# Shaping a nanobody to a protease surface

How can a protein grip a surface that mixes exposed strand backbone, hydrophobic side chains and acidic loops? Backbone hydrogen bonds need precise alignment, hydrophobic groups need close packing, and charges give up water only for a good partner.

Our target is mitochondrial inner membrane protease subunit 2 from Pentapetalae, and our binder is a nanobody. All structures and outcomes here are computational predictions, judged at the interface rather than measured.

Target sequence: MVSLPTWFRYIVHKLEYSATISWKNYQGGQITDRELRDAVWKNLFQGKLTYLHWNKGQEMAPSIGAQGGTLLVRKIPAADPSAVFFQGYTKIELDAYEYACFVGDVVVLKDPEKADNYLVRRLAAIEGYEMLSTDEKDEPFVLEKDECWVLADNESLKPKEANDSRKFGPVSMTDIVGRVIYCLRTAVDHGPVQNSHSSMRKDTPVLQVELDVDEMAKNHKA

Starting nanobody: QVQLVESGGGLVQAGGSLRLSCAASGRTFSIDFMGWFRQAPGKEREFVAAIKLKNGRTYYADSVKGRFTISRDNAKNTVYLQMNSLKPEDTAVYYCAAATGGVFIPQNSPNNYWGQGTQVTVSS

Numbering is sequential along each chain, not by an antibody scheme. Mutations always belong to the binder, and each mutant is compared with the incumbent, the best design so far.

## 1. Arg27Asp, Phe33Leu, Val103Gly

In CDR1, Arg27 hydrogen-bonds to target Ser156 and Phe33 rests against target Ser133. In CDR3, Val103 contacts target Met131.

Of the two designs, the incumbent is the better predicted binder. The mutant has no reliable placement on the target. Trimming two hydrophobic side chains may weaken packing, while aspartate brings negative charge toward an acidic surface.

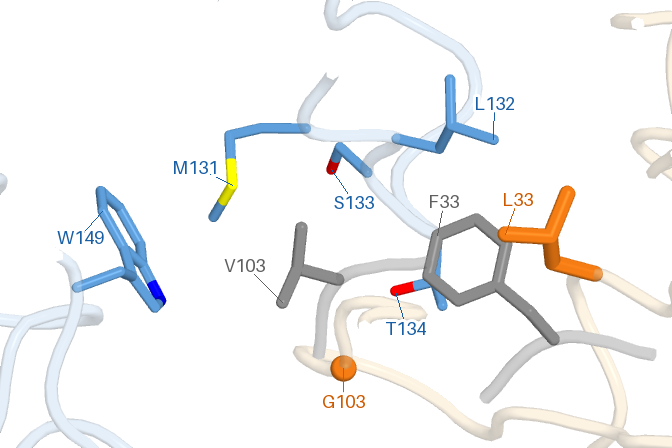
Val103Gly and Phe33Leu near target Met131, Leu132 and Ser133, with old side chains gray, new ones orange and target residues blue. Throughout, dashed lines are the polar contacts of just the one model drawn; the text goes by what most predictions agree on, which may be fewer bonds.

## 2. Asn55Tyr, Gly102Asn, Phe104Trp

Asn55 in CDR2 hydrogen-bonds to target Asp138. In CDR3, Gly102 grazes target Ser133 and Thr134, while Phe104 packs against target Leu132 and pairs with its backbone.

With these mutations, predicted binding goes down, and the docking becomes uncertain. All three add bulk, which may keep the backbones from meeting.

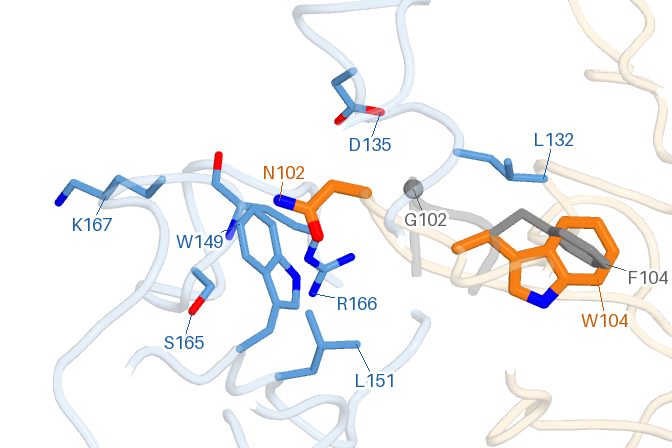
Gly102Asn and Phe104Trp, overlaid on the earlier pose, near target Leu132, Trp149 and Arg166.

## 3. Val103Gln, Gln107Tyr, Asn108Tyr

All three sit in CDR3. Val103 contacts target Met131, Gln107 lies against target Tyr129, and Asn108 only brushes that ring.

Our model estimates diminished binding and finds no convincing pose. A polar amide may suit the methionine surface poorly, though the tyrosines could also be responsible.

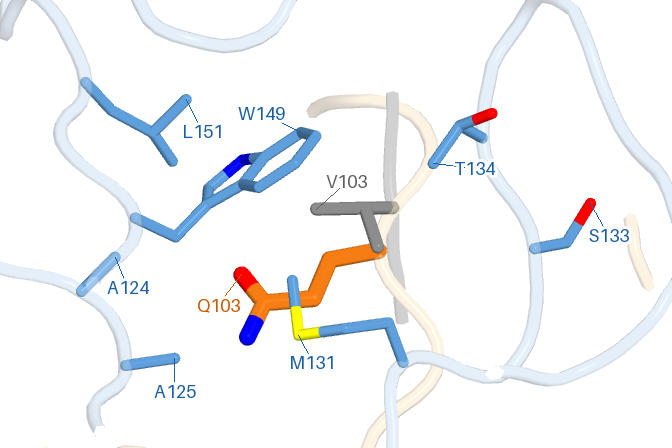
Val103Gln, overlaid on the earlier pose, near target Met131, Ser133 and Trp149.

## 4. Pro110Phe, Asn111Tyr

Late in CDR3, Pro110 touches the target's Val103, Gly104 and Arg122, and Asn111 touches target Leu151.

The predicted outcome is a loss of affinity, with no dependable binding arrangement. Two aromatic rings may be more than this margin can accommodate.

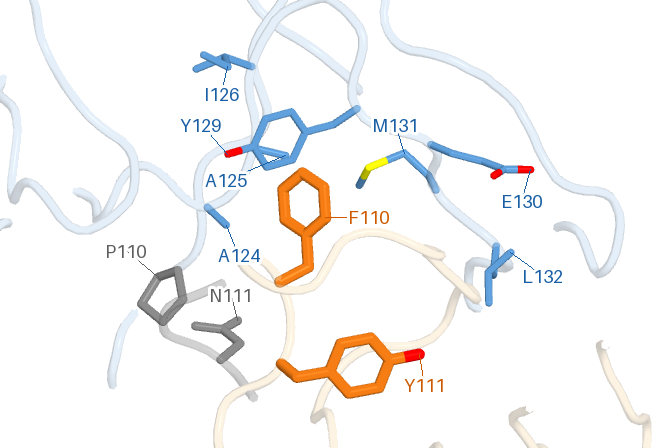
Pro110Phe and Asn111Tyr, overlaid on the earlier pose, near target Ala124, Tyr129 and Met131.

## 5. Ser30Thr, Ala50Pro

Ser30 in CDR1 makes only glancing contact with target Glu155, as does Ala50 in CDR2 with target Leu132.

We would expect weaker binding than the incumbent's, and the mutant's position is unresolved. Such faint contacts explain little, but proline lacks a backbone NH and might disturb the nanobody's own strand.

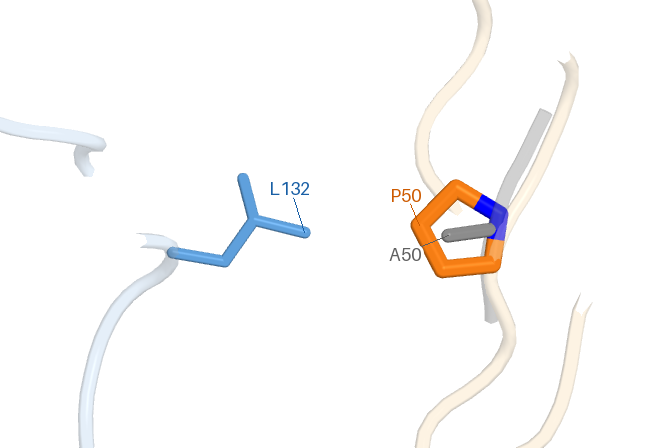
Ala50Pro beside target Leu132.

## 6. Arg57Lys, Ile105Ser

Arg57 in CDR2 lies against target Asp138, hydrogen-bonds to its backbone and forms a salt bridge with target Glu139. Ile105 in CDR3 covers target Ala124, Tyr129 and Met131.

This mutant is predicted to outperform the incumbent and replaces it. Lys57 scarcely reaches the acidic pair, and the hydrogen bonds from binder Arg27, Asn55 and Tyr59 disappear. However, Ser105 contacts target Tyr129 and hydrogen-bonds to the backbone of target Glu130. The backbones of binder Gly101 and Gly102 gain bonds to target Trp149 and Leu132, respectively. A smaller residue at 105 plausibly lets CDR3 settle against the strand.

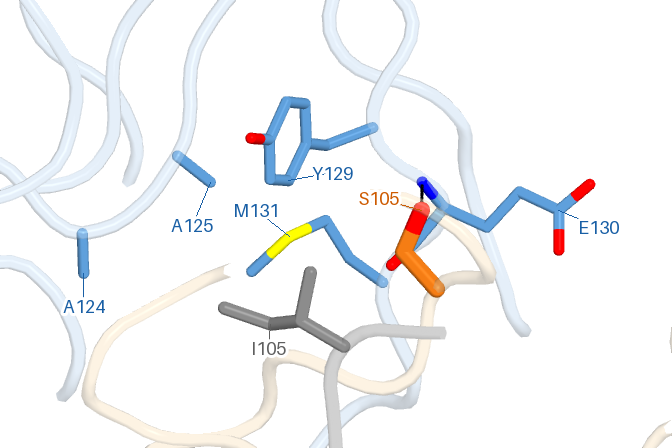
Ile105Ser near target Tyr129, Glu130 and Met131.

## 7. Lys57Asn, Gly102Trp

Lys57 sits loosely beside target Asp138 and Glu139, while Gly102 pairs backbones with target Leu132.

The incumbent is by far the better predicted binder, and the mutant cannot be placed with confidence. As in mutant 2, a side chain at 102 may obstruct the approach to the strand, although losing a positive charge at 57 could contribute.

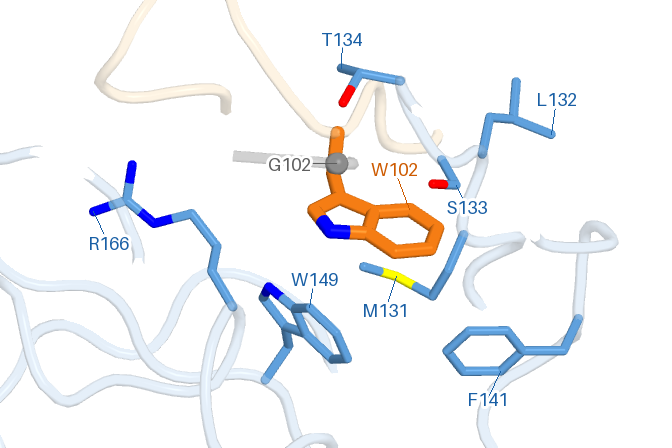
Gly102Trp near target Leu132, Ser133 and Trp149.

## 8. Gly101Arg, Pro106Arg, Asn108Pro

In CDR3, the backbones of Gly101 and Asn108 hydrogen-bond to target Trp149 and Tyr129, respectively. Pro106 hardly meets target Glu130.

Make these mutations and predicted binding rises sharply, giving a new incumbent with a shifted pose. Arg101 lies along target Leu151, Glu155 and Arg166, hydrogen-bonds to the backbone of target Ala152 and forms a salt bridge with target Asp153. Arg106 gains both a salt bridge and backbone pairing with target Glu130, while Pro108 only skims target Tyr129. Backbone pairing with target Leu132 passes from binder Gly102 to Phe104.

Matching acids with arginines probably helps, as may the backbone NH freed at 106, but the contributions cannot be separated.

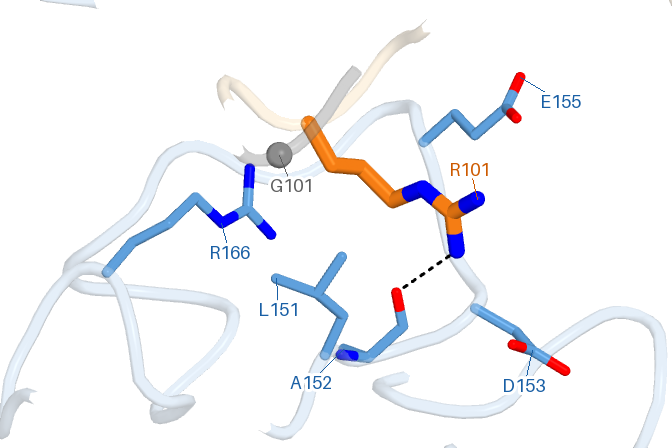
Gly101Arg among target Leu151, Ala152, Asp153, Glu155 and Arg166.

## 9. Ser105Asn, Asn111Phe, Tyr113Asn

Within CDR3, Ser105 now touches target Met131, and Asn111 hydrogen-bonds to the backbone of target Leu123. Tyr113 both packs against and hydrogen-bonds to target Glu155.

Our model estimates greatly diminished binding, without a trustworthy pose. Phenylalanine cannot supply the side-chain hydrogen bond of Asn111, and the other mutations may crowd 105 and shorten the reach of 113.

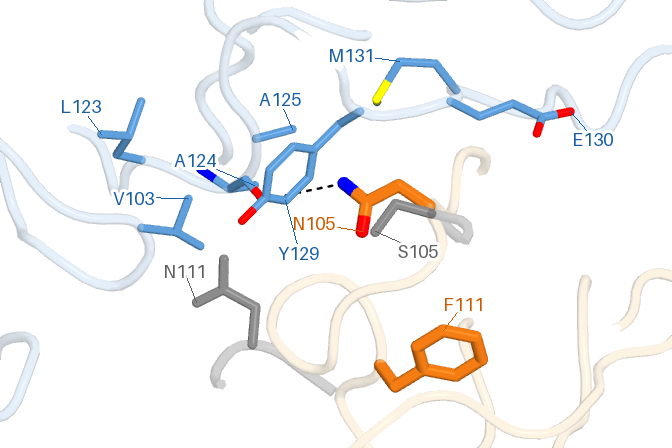
Ser105Asn and Asn111Phe near target Leu123, Tyr129 and Met131.

## 10. Ser30Thr, Tyr59Trp, Arg101Ser

Ser30 grazes target Glu155, Tyr59 in CDR2 rests on target Leu132, and Arg101 engages the acidic loop around target Asp153.

The prediction is a large loss of affinity. Thr30 remains peripheral and Trp59 adds contact with target Asp138, but Ser101 touches only target Leu151. Losing the arginine's reach and charge is the likeliest cause.

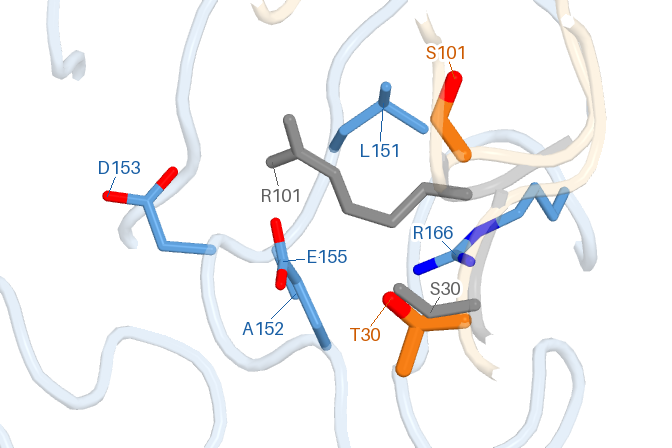
Arg101Ser and Ser30Thr near target Leu151, Asp153 and Glu155.

## 11. Lys52Ala, Thr100Val, Gln107Arg

Lys52 in CDR2 hydrogen-bonds to the backbone of target Thr134. In CDR3, Thr100 bonds to target Glu155, and Gln107 lies on target Tyr129 while bonding to the backbone of target Glu130.

We would expect much weaker binding than the incumbent's. Ala52 makes no lasting contact, while Val100 and Arg107 keep their packing but lose the hydrogen bonds. Packing alone apparently cannot replace these polar links.

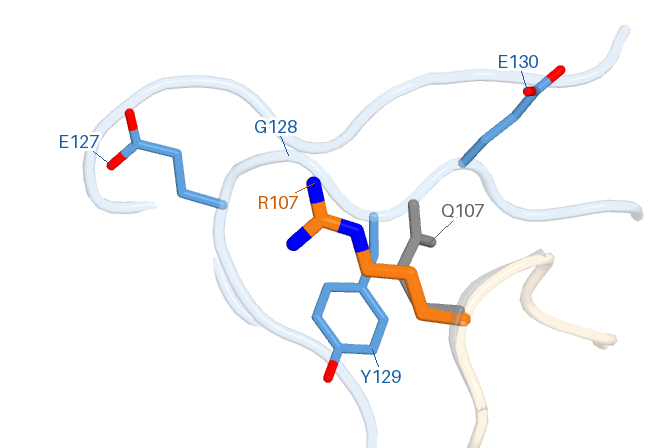
Gln107Arg near target Tyr129 and Glu130.

## 12. Ser30Ile, Lys57Arg, Val103Ile

Ser30 still only brushes target Glu155, Lys57 now forms a salt bridge with target Glu139, and binder Val103 contacts target Met131.

The mutant is predicted to outperform the incumbent, so all three mutations carry forward. Ile30 packs against target Glu155. The restored Arg57 bridges to both target Asp138 and Glu139, and Ile103 reaches target Met131, Ser133, Phe141 and Trp149. Binder Gly102 pairs backbones with target Thr134, although binder Arg106 loses its salt bridge. Fuller hydrophobic packing and arginine's broad charged group may both help.

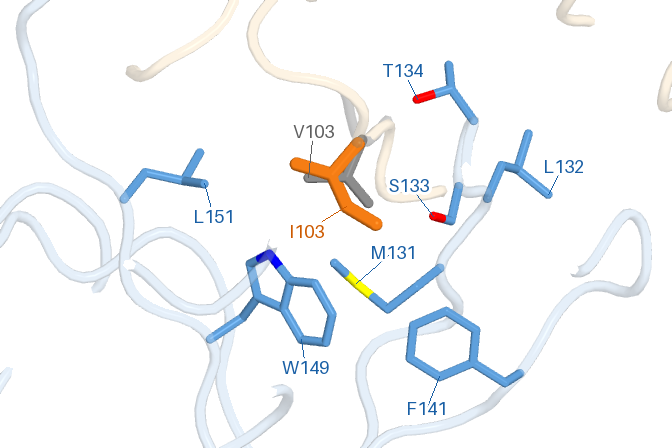
Val103Ile among target Met131, Ser133, Phe141 and Trp149.

## 13. Phe33Lys, Arg101Gln

Phe33 spans target Leu132, Ser133 and Thr134, while Arg101 has salt bridges to target Asp153 and Glu155.

Here the incumbent is much the stronger predicted binder. Lys33 hydrogen-bonds to target Ser133 but covers less of the strand, and binder Asp32 ends up near the like-charged target Asp135. Gln101 preserves the arginine's packing and its bond to target Ala152, yet cannot form salt bridges. Together with mutant 10, this suggests that charge matters at 101, though neither changes that position alone.

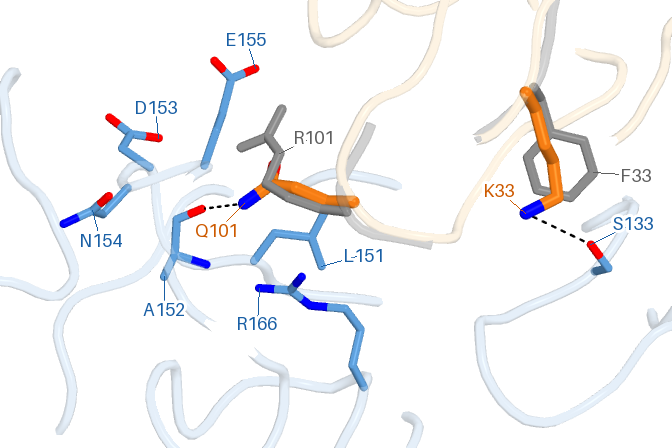
Arg101Gln and Phe33Lys near target Ser133, Asp153 and Glu155.

## 14. Thr100Val, Pro110Phe

Thr100 hydrogen-bonds to target Glu155, and Pro110 touches the target's Val103.

With this pair, predicted binding falls. Phe110 extends to target Gly104 and Arg122, but Val100 lacks a hydroxyl to bond with, and binder Asn111 loses its bond to target Leu123. The extra packing seems insufficient compensation.

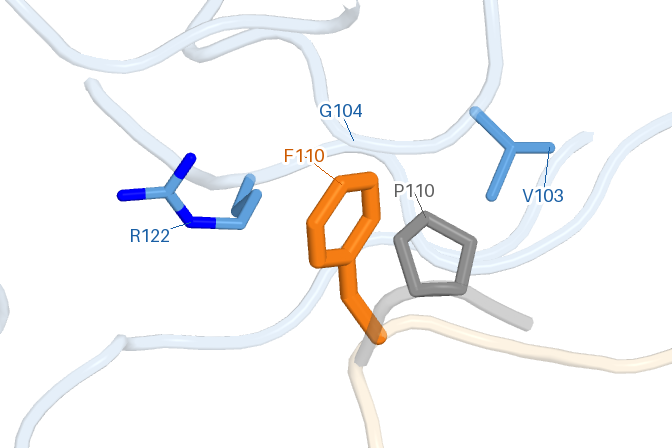
Pro110Phe beside target Val103, Gly104 and Arg122.

## 15. Tyr59Asp, Ile103Val, Tyr113Asn

Tyr59 contacts target Leu132 and Pro140, Ile103 fills the patch around target Met131, and Tyr113 hydrogen-bonds to target Glu155.

Our model estimates reduced binding. Asp59 no longer reaches target Pro140, binder Val103 falls short of target Phe141, and Asn113 barely meets target Glu155. Each shorter side chain gives up contact, so the cost is probably shared.

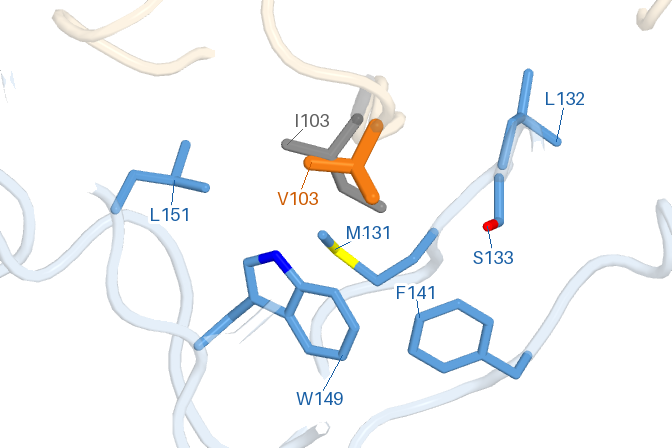
Ile103Val near target Met131, Phe141 and Trp149.

## What this target wants

The best design is mutant 12, with a confidently modelled interface and far better predicted binding than the start. It carries Ser30Ile, Gly101Arg, Val103Ile, Ile105Ser, Pro106Arg and Asn108Pro.

Final nanobody: QVQLVESGGGLVQAGGSLRLSCAASGRTFIIDFMGWFRQAPGKEREFVAAIKLKNGRTYYADSVKGRFTISRDNAKNTVYLQMNSLKPEDTAVYYCAAATRGIFSRQPSPNNYWGQGTQVTVSS

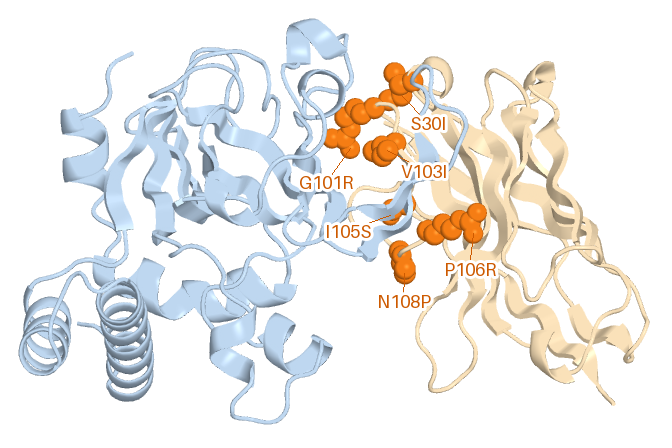
The final complex, with the target pale blue, the binder pale orange and side chains differing from the start as orange spheres.

The predictions favor a CDR3 running along the target's strand, with binder Gly102, Phe104 and Arg106 pairing backbones with target Thr134, Leu132 and Glu130. Small residues appear to suit 102 and 105. Binder Ile103 supplies hydrophobic filling between target Met131, Phe141 and Trp149, while the rings of binder Phe33 and Tyr59 flank target Leu132.

Around this core, they favor positive charge facing acids: binder Arg101 at target Asp153 and Glu155, and binder Lys52 and Arg57 at the loop bearing target Asp138 and Glu139. Hydroxyls on binder Thr100 and Tyr113 serve target Glu155, and amides on binder Gln107 and Asn111 serve the target's backbone.

They discourage bulk at 102, aromatic rings at 110 and 111, small or polar residues at 103, a neutral residue at 101, and trading hydrogen bonds for packing alone. Because every mutant combines mutations, these preferences remain inferences about individual positions.